# Designing a minibinder against a Fis family regulator

A surface that mixes greasy and charged side chains sets a binder a chemical problem: how to cover the nonpolar parts without leaving polar groups stranded away from water. Here that surface belongs to a sigma-54-dependent Fis family transcriptional regulator from a Spirochaetota bacterium, and the sequence may represent just one domain.

Target: MKDILARILIVDDEDIVLKSCLRVLQKLDYEIDTAYSGQTALDNLEKKKYDIVVTDLMMPGMDGMQLLEEIKKRYPDVIVIIFTGYATVDTTRQALKAGAFDYIPKPFTPDELRNVIDNAVKSLKNKK

The starting binder, a 73-residue miniprotein, has no reliably predicted position on the target.

Starting binder: MKYSKKELNRAYDFLEQFFKLFEKKYGKERQSKELREAFKRLKRLRRKGSKDFEKELEKFDDLIFDIFEEVEN

Folding the sequences together gives this model.
Amino acid sequence: MKDILARILIVDDEDIVLKSCLRVLQKLDYEIDTAYSGQTALDNLEKKKYDIVVTDLMMPGMDGMQLLEEIKKRYPDVIVIIFTGYATVDTTRQALKAGAFDYIPKPFTPDELRNVIDNAVKSLKNKK
Amino acid sequence: MKYSKKELNRAYDFLEQFFKLFEKKYGKERQSKELREAFKRLKRLRRKGSKDFEKELEKFDDLIFDIFEEVEN
């Protein structure tokens, strides 16, 4: 039985992005679920505790800024990390000011994704 | 077909950007030649509307991640 280091929810409306994240992170000691929208992410958060939520900002319907704000309101202890493209630099800054822990560029290298998640996990351990 | 045409186009756009990131960081690595050839094939299949496009896109996704891991480790 593997001890898990964190429970992570990855939110993106693009299946290829979700698959990419899983491929990088599934070898590590994390429990990972995925959601295709902000609303399904909130539905998951109501059913299960997560330590970390990684979300795209640009999603149809409830976008990632709305999700970030809702998470910080309802689940203030949950770490929120954002996916960012270069075209969203201003919205990335807004998300960080709103309480996002960090960002992951899209596209990302495996190392970039792993490092941001590892830093968030270390942050959880230091605060507990 | 597992994906809609819209989903396939978005997946292709993501993988194209991922390939460009690899070329920028590791374009001098010997493995880059394999990726360039695979991407040229994928781009050709997309342009021609080949029914093999989705299968080759999935193969390319596997290939580029494997090569990224190899080069970064």

All structures and binding effects here are computed estimates that only experiments could confirm. Every substitution is in the binder, and each mutant is built from and compared with the running best.

1. Leu21 lies in the binder's first helix and has no dependable contacts yet. With Leu21Met, is binding tightened or loosened? Result: loosened, by the look of the prediction, so Leu21 stays. The mutant also fails to settle on the target, leaving no contacts to explain the difference.

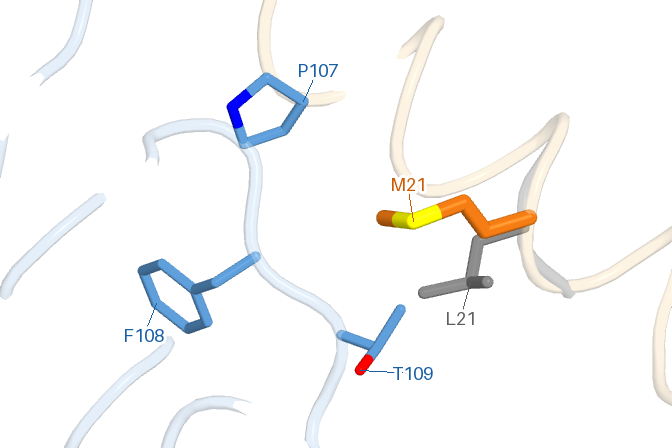
Leu21Met near target Pro107, Phe108 and Thr109, with the old binder laid onto the new pose; in close-ups the old side chain is gray, the new one orange and target residues blue. These views use one predicted model apiece and draw its polar contacts as dashes; some don't hold up in repeat predictions, and the text doesn't count them.

2. Arg10, earlier in that helix, likewise has no defined partner. Verdict on Arg10Gln? Result: predicted to be beneficial, and this becomes the running best. The binder now takes up a credible position, with Gln10 against target Glu14. Arginine might seem the natural partner for a glutamate, so simple charge pairing does not explain the gain.

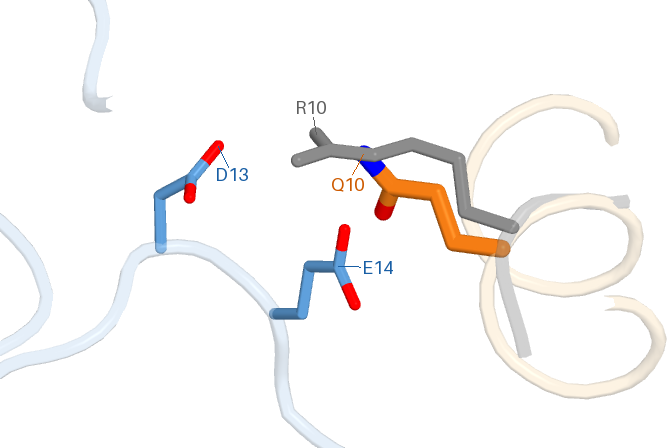
Arg10Gln beside target Asp13 and Glu14.

3. Binder Phe18 grazes target Pro107, Phe108 and Pro110. Glu69, in the third helix, rests on target Pro110 and forms a salt bridge with Arg114. Does Phe18Tyr + Glu69Ile weaken or strengthen the association? Result: it is predicted to weaken it, and the pair is dropped. The binder's placement becomes uncertain again. Isoleucine cannot form the salt bridge, a plausible cost, though the tyrosine may contribute too.

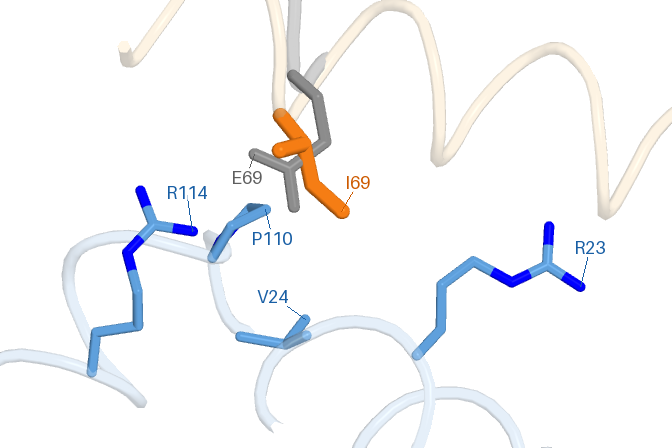
Glu69Ile with target Arg23, Val24, Pro110 and Arg114.

4. Leu15, in the first helix, makes no consistent contact with the target. With Leu15Ser, is binding tightened or loosened? Result: loosened in the model, so leucine remains. No dependable binding arrangement emerges. Serine is smaller and less inclined to form helices, so the damage may lie in the binder's own structure.

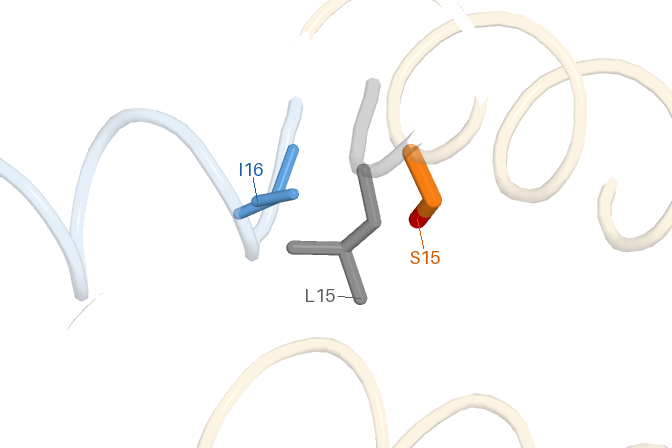
Leu15Ser near target Ile16.

5. Binder Gln17 leans on target Pro107. Glu72, near the binder's C-terminus, touches target Asp111 and hydrogen-bonds to its backbone despite their like charges. Verdict on Gln17Leu + Glu72Arg? Result: strongly detrimental in the prediction, and neither is kept. The complex loses its defined geometry. Arginine cannot accept a backbone hydrogen bond as glutamate can, which may matter, but the two effects cannot be separated.

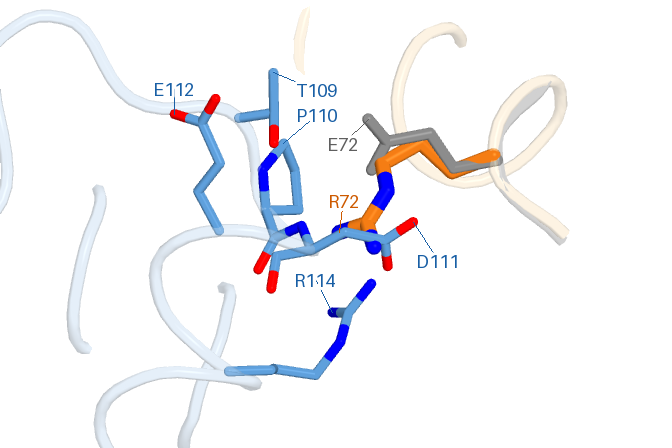
Glu72Arg laid onto the earlier design's pose, with target Thr109, Pro110, Asp111, Glu112 and Arg114.

6. Binder Glu69 still sits on target Pro110 and pairs with Arg114. Does Glu69Lys weaken or strengthen the association? Result: it is predicted to weaken it greatly, so Glu69 stays. The model can no longer place the binder with confidence. The likely reason is that reversing the charge turns attraction to Arg114 into repulsion.

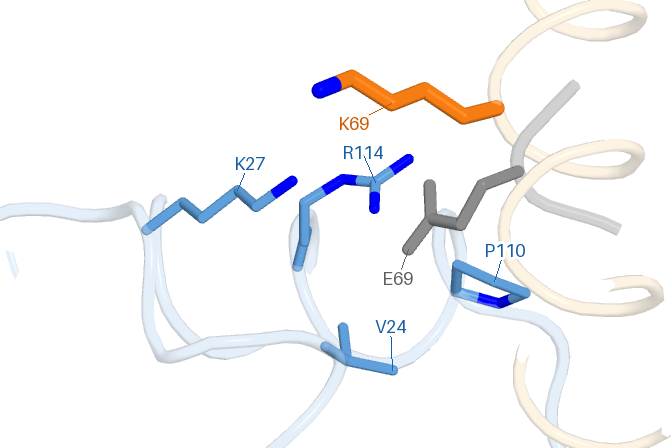
Glu69Lys with target Val24, Lys27, Pro110 and Arg114.

7. Binder Phe18 makes only glancing contact with target Pro107, Phe108 and Pro110. With Phe18Gln, is binding tightened or loosened? Result: much tightened, the prediction suggests, giving a new running best. Gln18 lies against Pro107 and hydrogen-bonds to the backbone of Phe108. Binder Phe14 also gains contact with Phe108, while Glu69 leaves Pro110. A slim amide probably satisfies the loop's backbone, as phenylalanine cannot, while letting its neighbors settle in.

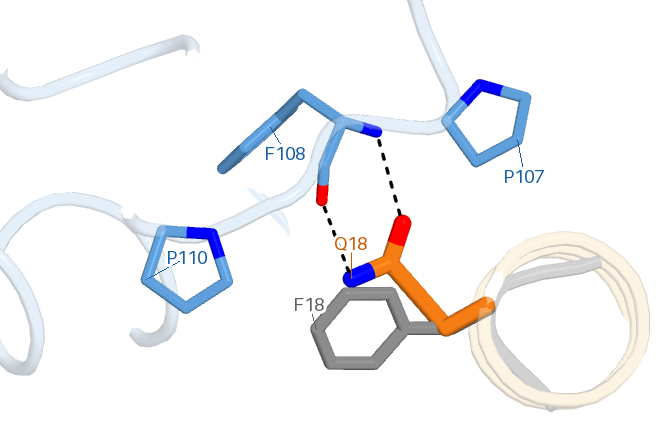
Phe18Gln with target Pro107, Phe108 and Pro110.

8. Binder Glu69 pairs with target Arg114. Glu72 now does too, while hydrogen-bonding to Thr109 and the Asp111 backbone and touching Pro110 and Asp111. Verdict on Glu69Asp + Glu72Arg? Result: highly detrimental, as computed, and the pair is discarded. Asp69 keeps its salt bridge but sits near the like-charged Asp111. Arg72 pairs with Asp111, yet loses both hydrogen bonds and faces Arg114. Elsewhere, binder Lys25 loses its salt bridge to target Glu112. The new contacts apparently cannot repay these losses.

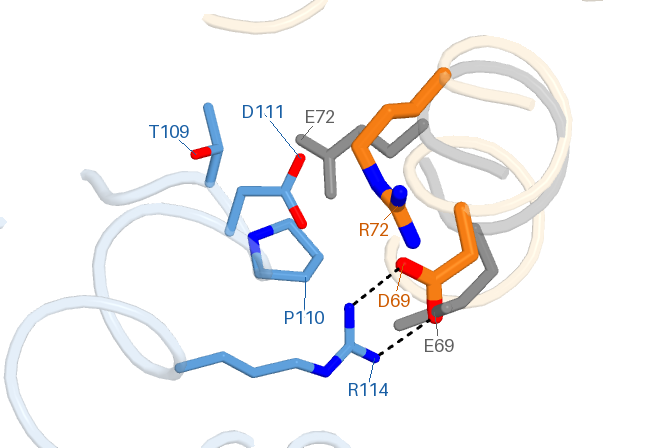
Glu69Asp + Glu72Arg with target Thr109, Pro110, Asp111 and Arg114.

9. Binder Glu69 again starts out paired with target Arg114. Does Glu69Asp alone weaken or strengthen the association? Result: it is predicted to weaken it, and glutamate is retained. Asp69 forms salt bridges with both target Lys27 and Arg114, so the contacts do not explain the decline; glutamate's longer reach or greater helix preference might. The loss is smaller than in mutant 8, suggesting that Glu72Arg adds harm there.

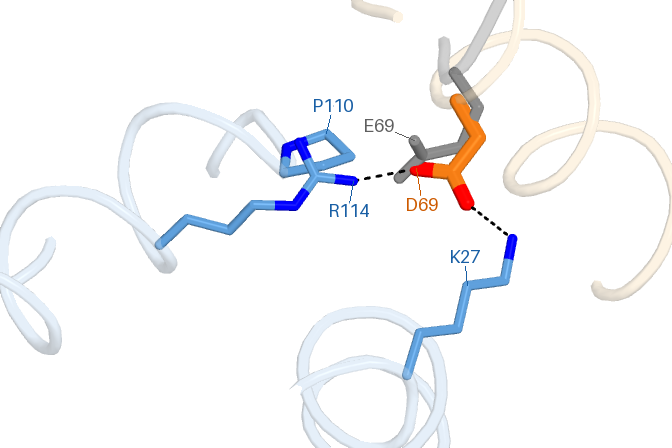
Glu69Asp with target Lys27, Pro110 and Arg114.

10. Binder Gln18 touches target Pro107 and bonds to the Phe108 backbone. Asp61, in the third helix, holds target Arg23 through a salt bridge and a backbone hydrogen bond. With Gln18Trp + Asp61Gly, is binding tightened or loosened? Result: greatly loosened in the model, and neither carries forward. Trp18 keeps the hydrogen bond but shifts from Pro107 to Pro110, Gly61 only brushes Arg23, and binder Glu72 loses its bridge to Arg114. Either the ring's bulk or glycine's tendency to destabilize helices could be responsible.

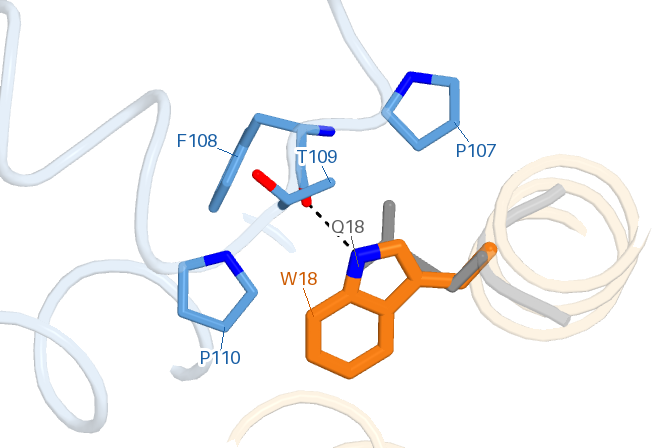
Gln18Trp with target Pro107, Phe108, Thr109 and Pro110.

11. Binder Leu21 now covers target Pro107, Phe108 and Thr109. Verdict on Leu21Glu? Result: predicted to be severely detrimental, so leucine stays. Glu21 keeps only the Pro107 contact and approaches target Glu112, while binder Glu72 loses its bridge to Arg114. Trading nonpolar packing for a charge beside another acid is the probable cause.

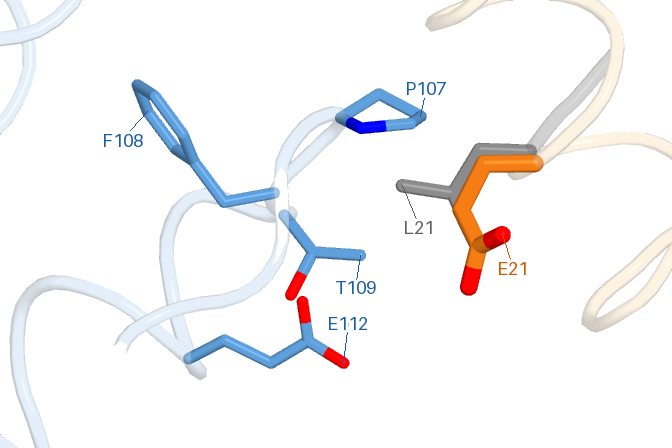
Leu21Glu with target Pro107, Phe108, Thr109 and Glu112.

12. Binder Phe14 contacts target Ile16, Val17, Ser20 and Phe108, and Phe65 in the third helix rests on Arg23 and Val24. Does Phe14Val + Phe65Trp weaken or strengthen the association? Result: it appears to do neither in the prediction, so the running best stands. Val14 reaches only Ile16 and Val17. Trp65 adds Phe108, Pro110 and a hydrogen bond to Ser20. The larger ring may be making up for what the smaller valine gives away.

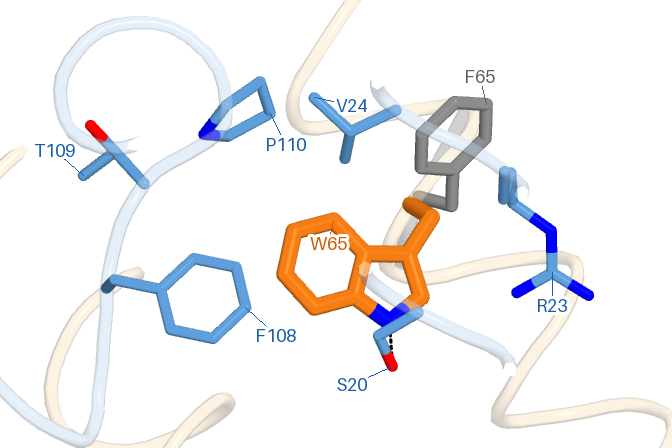
Phe65Trp with target Ser20, Arg23, Val24, Phe108, Thr109 and Pro110.

13. Binder Leu21 still lies across target Pro107, Phe108 and Thr109. With Leu21Tyr, is binding tightened or loosened? Result: seemingly neither, as modelled, and leucine remains. Tyr21 preserves that packing and adds a hydrogen bond to target Glu112. An exposed hydrogen bond competes with water, which may be why it brings no clear gain.

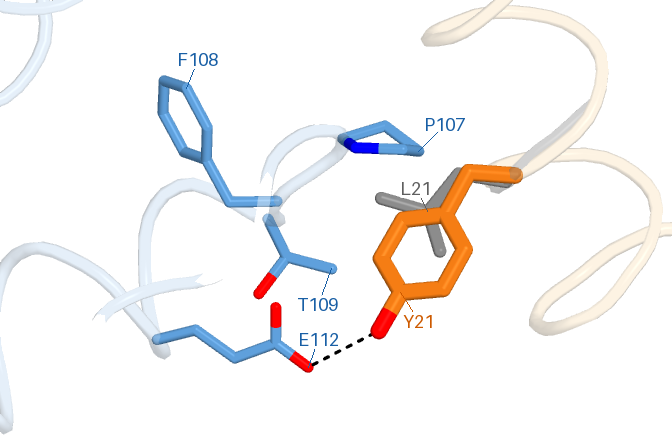
Leu21Tyr with target Pro107, Phe108, Thr109 and Glu112.

14. Binder Gln17 touches target Pro107, and Asp61 holds Arg23. Verdict on Gln17Ser + Asp61Met? Result: computed to be beneficial, and both join the running best. Ser17 still touches Pro107, while Met61 packs against target Ile16 and Lys19. Binder Phe65 moves from Arg23 to Ser20 and Phe108, and Glu58 pairs with Lys19. Broader nonpolar packing may outweigh the salt bridges lost at binder positions 25, 61 and 72, though neither substitution can be credited alone.

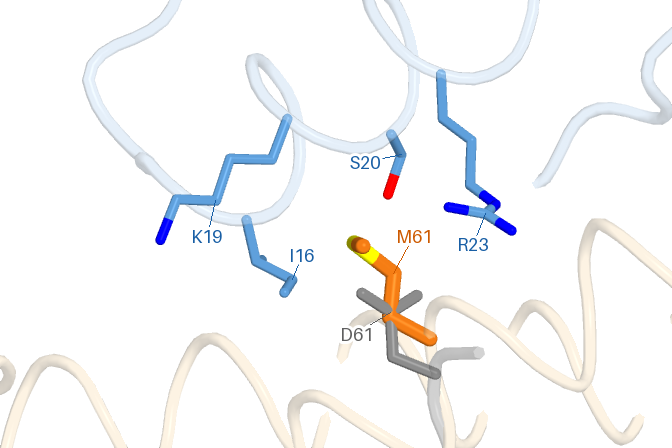
Asp61Met with target Ile16, Lys19, Ser20 and Arg23.

15. Leu8, in the binder's first helix, has no lasting target contact, and Glu58, in the third, pairs with target Lys19. Does Leu8Gln + Glu58Phe weaken or strengthen the association? Result: it is predicted to strengthen it, and both are kept. Gln8 stays clear of the target. Phe58 lies on Ile16 and Lys19, and binder Tyr3 gains a hydrogen bond to the target's Ile16 backbone. Lysine's hydrocarbon stem can plausibly support a ring, although an indirect contribution from Gln8 remains possible.

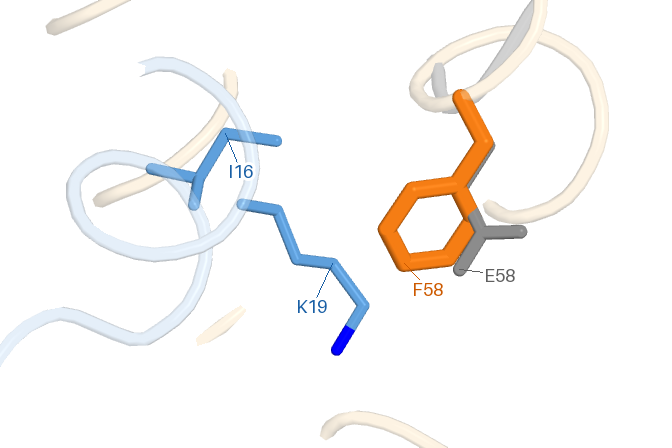
Glu58Phe with target Ile16 and Lys19.

16. Binder Leu15 now rests against target Ile16. With Leu15Ile, is binding tightened or loosened? Result: loosened, going by the prediction, so leucine is retained. Ile15 still touches Ile16, but binder Tyr3 loses its hydrogen bond to that residue's backbone, and Glu72 loses its bond to target Thr109. Like serine, isoleucine suits a helix less well than leucine and may subtly shift the binder.

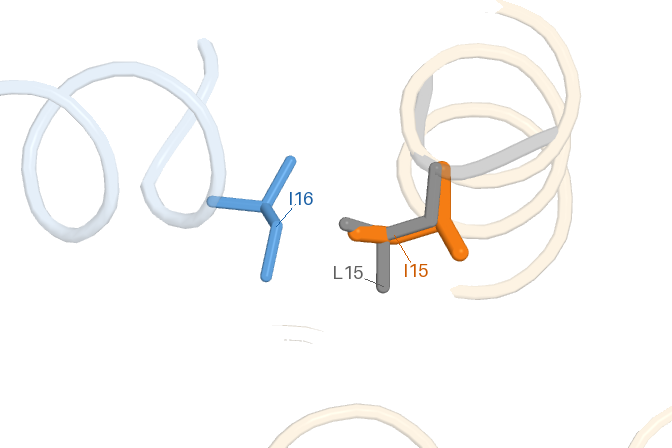
Leu15Ile beside target Ile16.

The best design overall is mutant 15, carrying Leu8Gln + Arg10Gln + Gln17Ser + Phe18Gln + Glu58Phe + Asp61Met. It has a confidently modelled interface and is predicted to bind far better than the start.

Final binder: MKYSKKEQNQAYDFLESQFKLFEKKYGKERQSKELREAFKRLKRLRRKGSKDFEKELFKFMDLIFDIFEEVEN

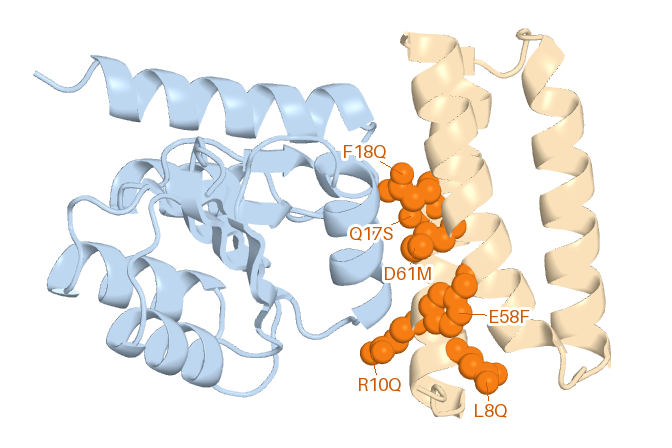
The whole final complex, with the target pale blue, the binder pale orange and side chains that differ from the start as orange spheres.

So what does this target want? The predictions favor nonpolar cover for the target helix running from Ile16 to Val24, supplied by binder Ala11, Phe14, Leu15, Phe58, Met61 and Phe65. Along the target's Pro107 to Thr109 loop, they favor glutamine at binder position 18 to bond with the backbone, and leucine or tyrosine at 21 for packing. Binder Phe68 covers neighboring Thr109 and Pro110.

Polar contacts complete the modelled interface. Binder Tyr3 hydrogen-bonds to target Asp15 and the Ile16 backbone, and Gln10 is preferred to arginine beside target Glu14. Binder Asp62 and Asp66 pair with target Arg23, Glu69 pairs with Arg114, and Glu72 hydrogen-bonds to Thr109 and the Asp111 backbone.

The predictions argue against an acid at binder position 21, lysine or aspartate at 69, and serine or isoleucine at 15. Arginine at 72 and large rings at 18 also look unfavorable, though that evidence comes largely from paired substitutions. Here, an extra salt bridge is worth pursuing only if the surrounding packing and backbone hydrogen bonds survive.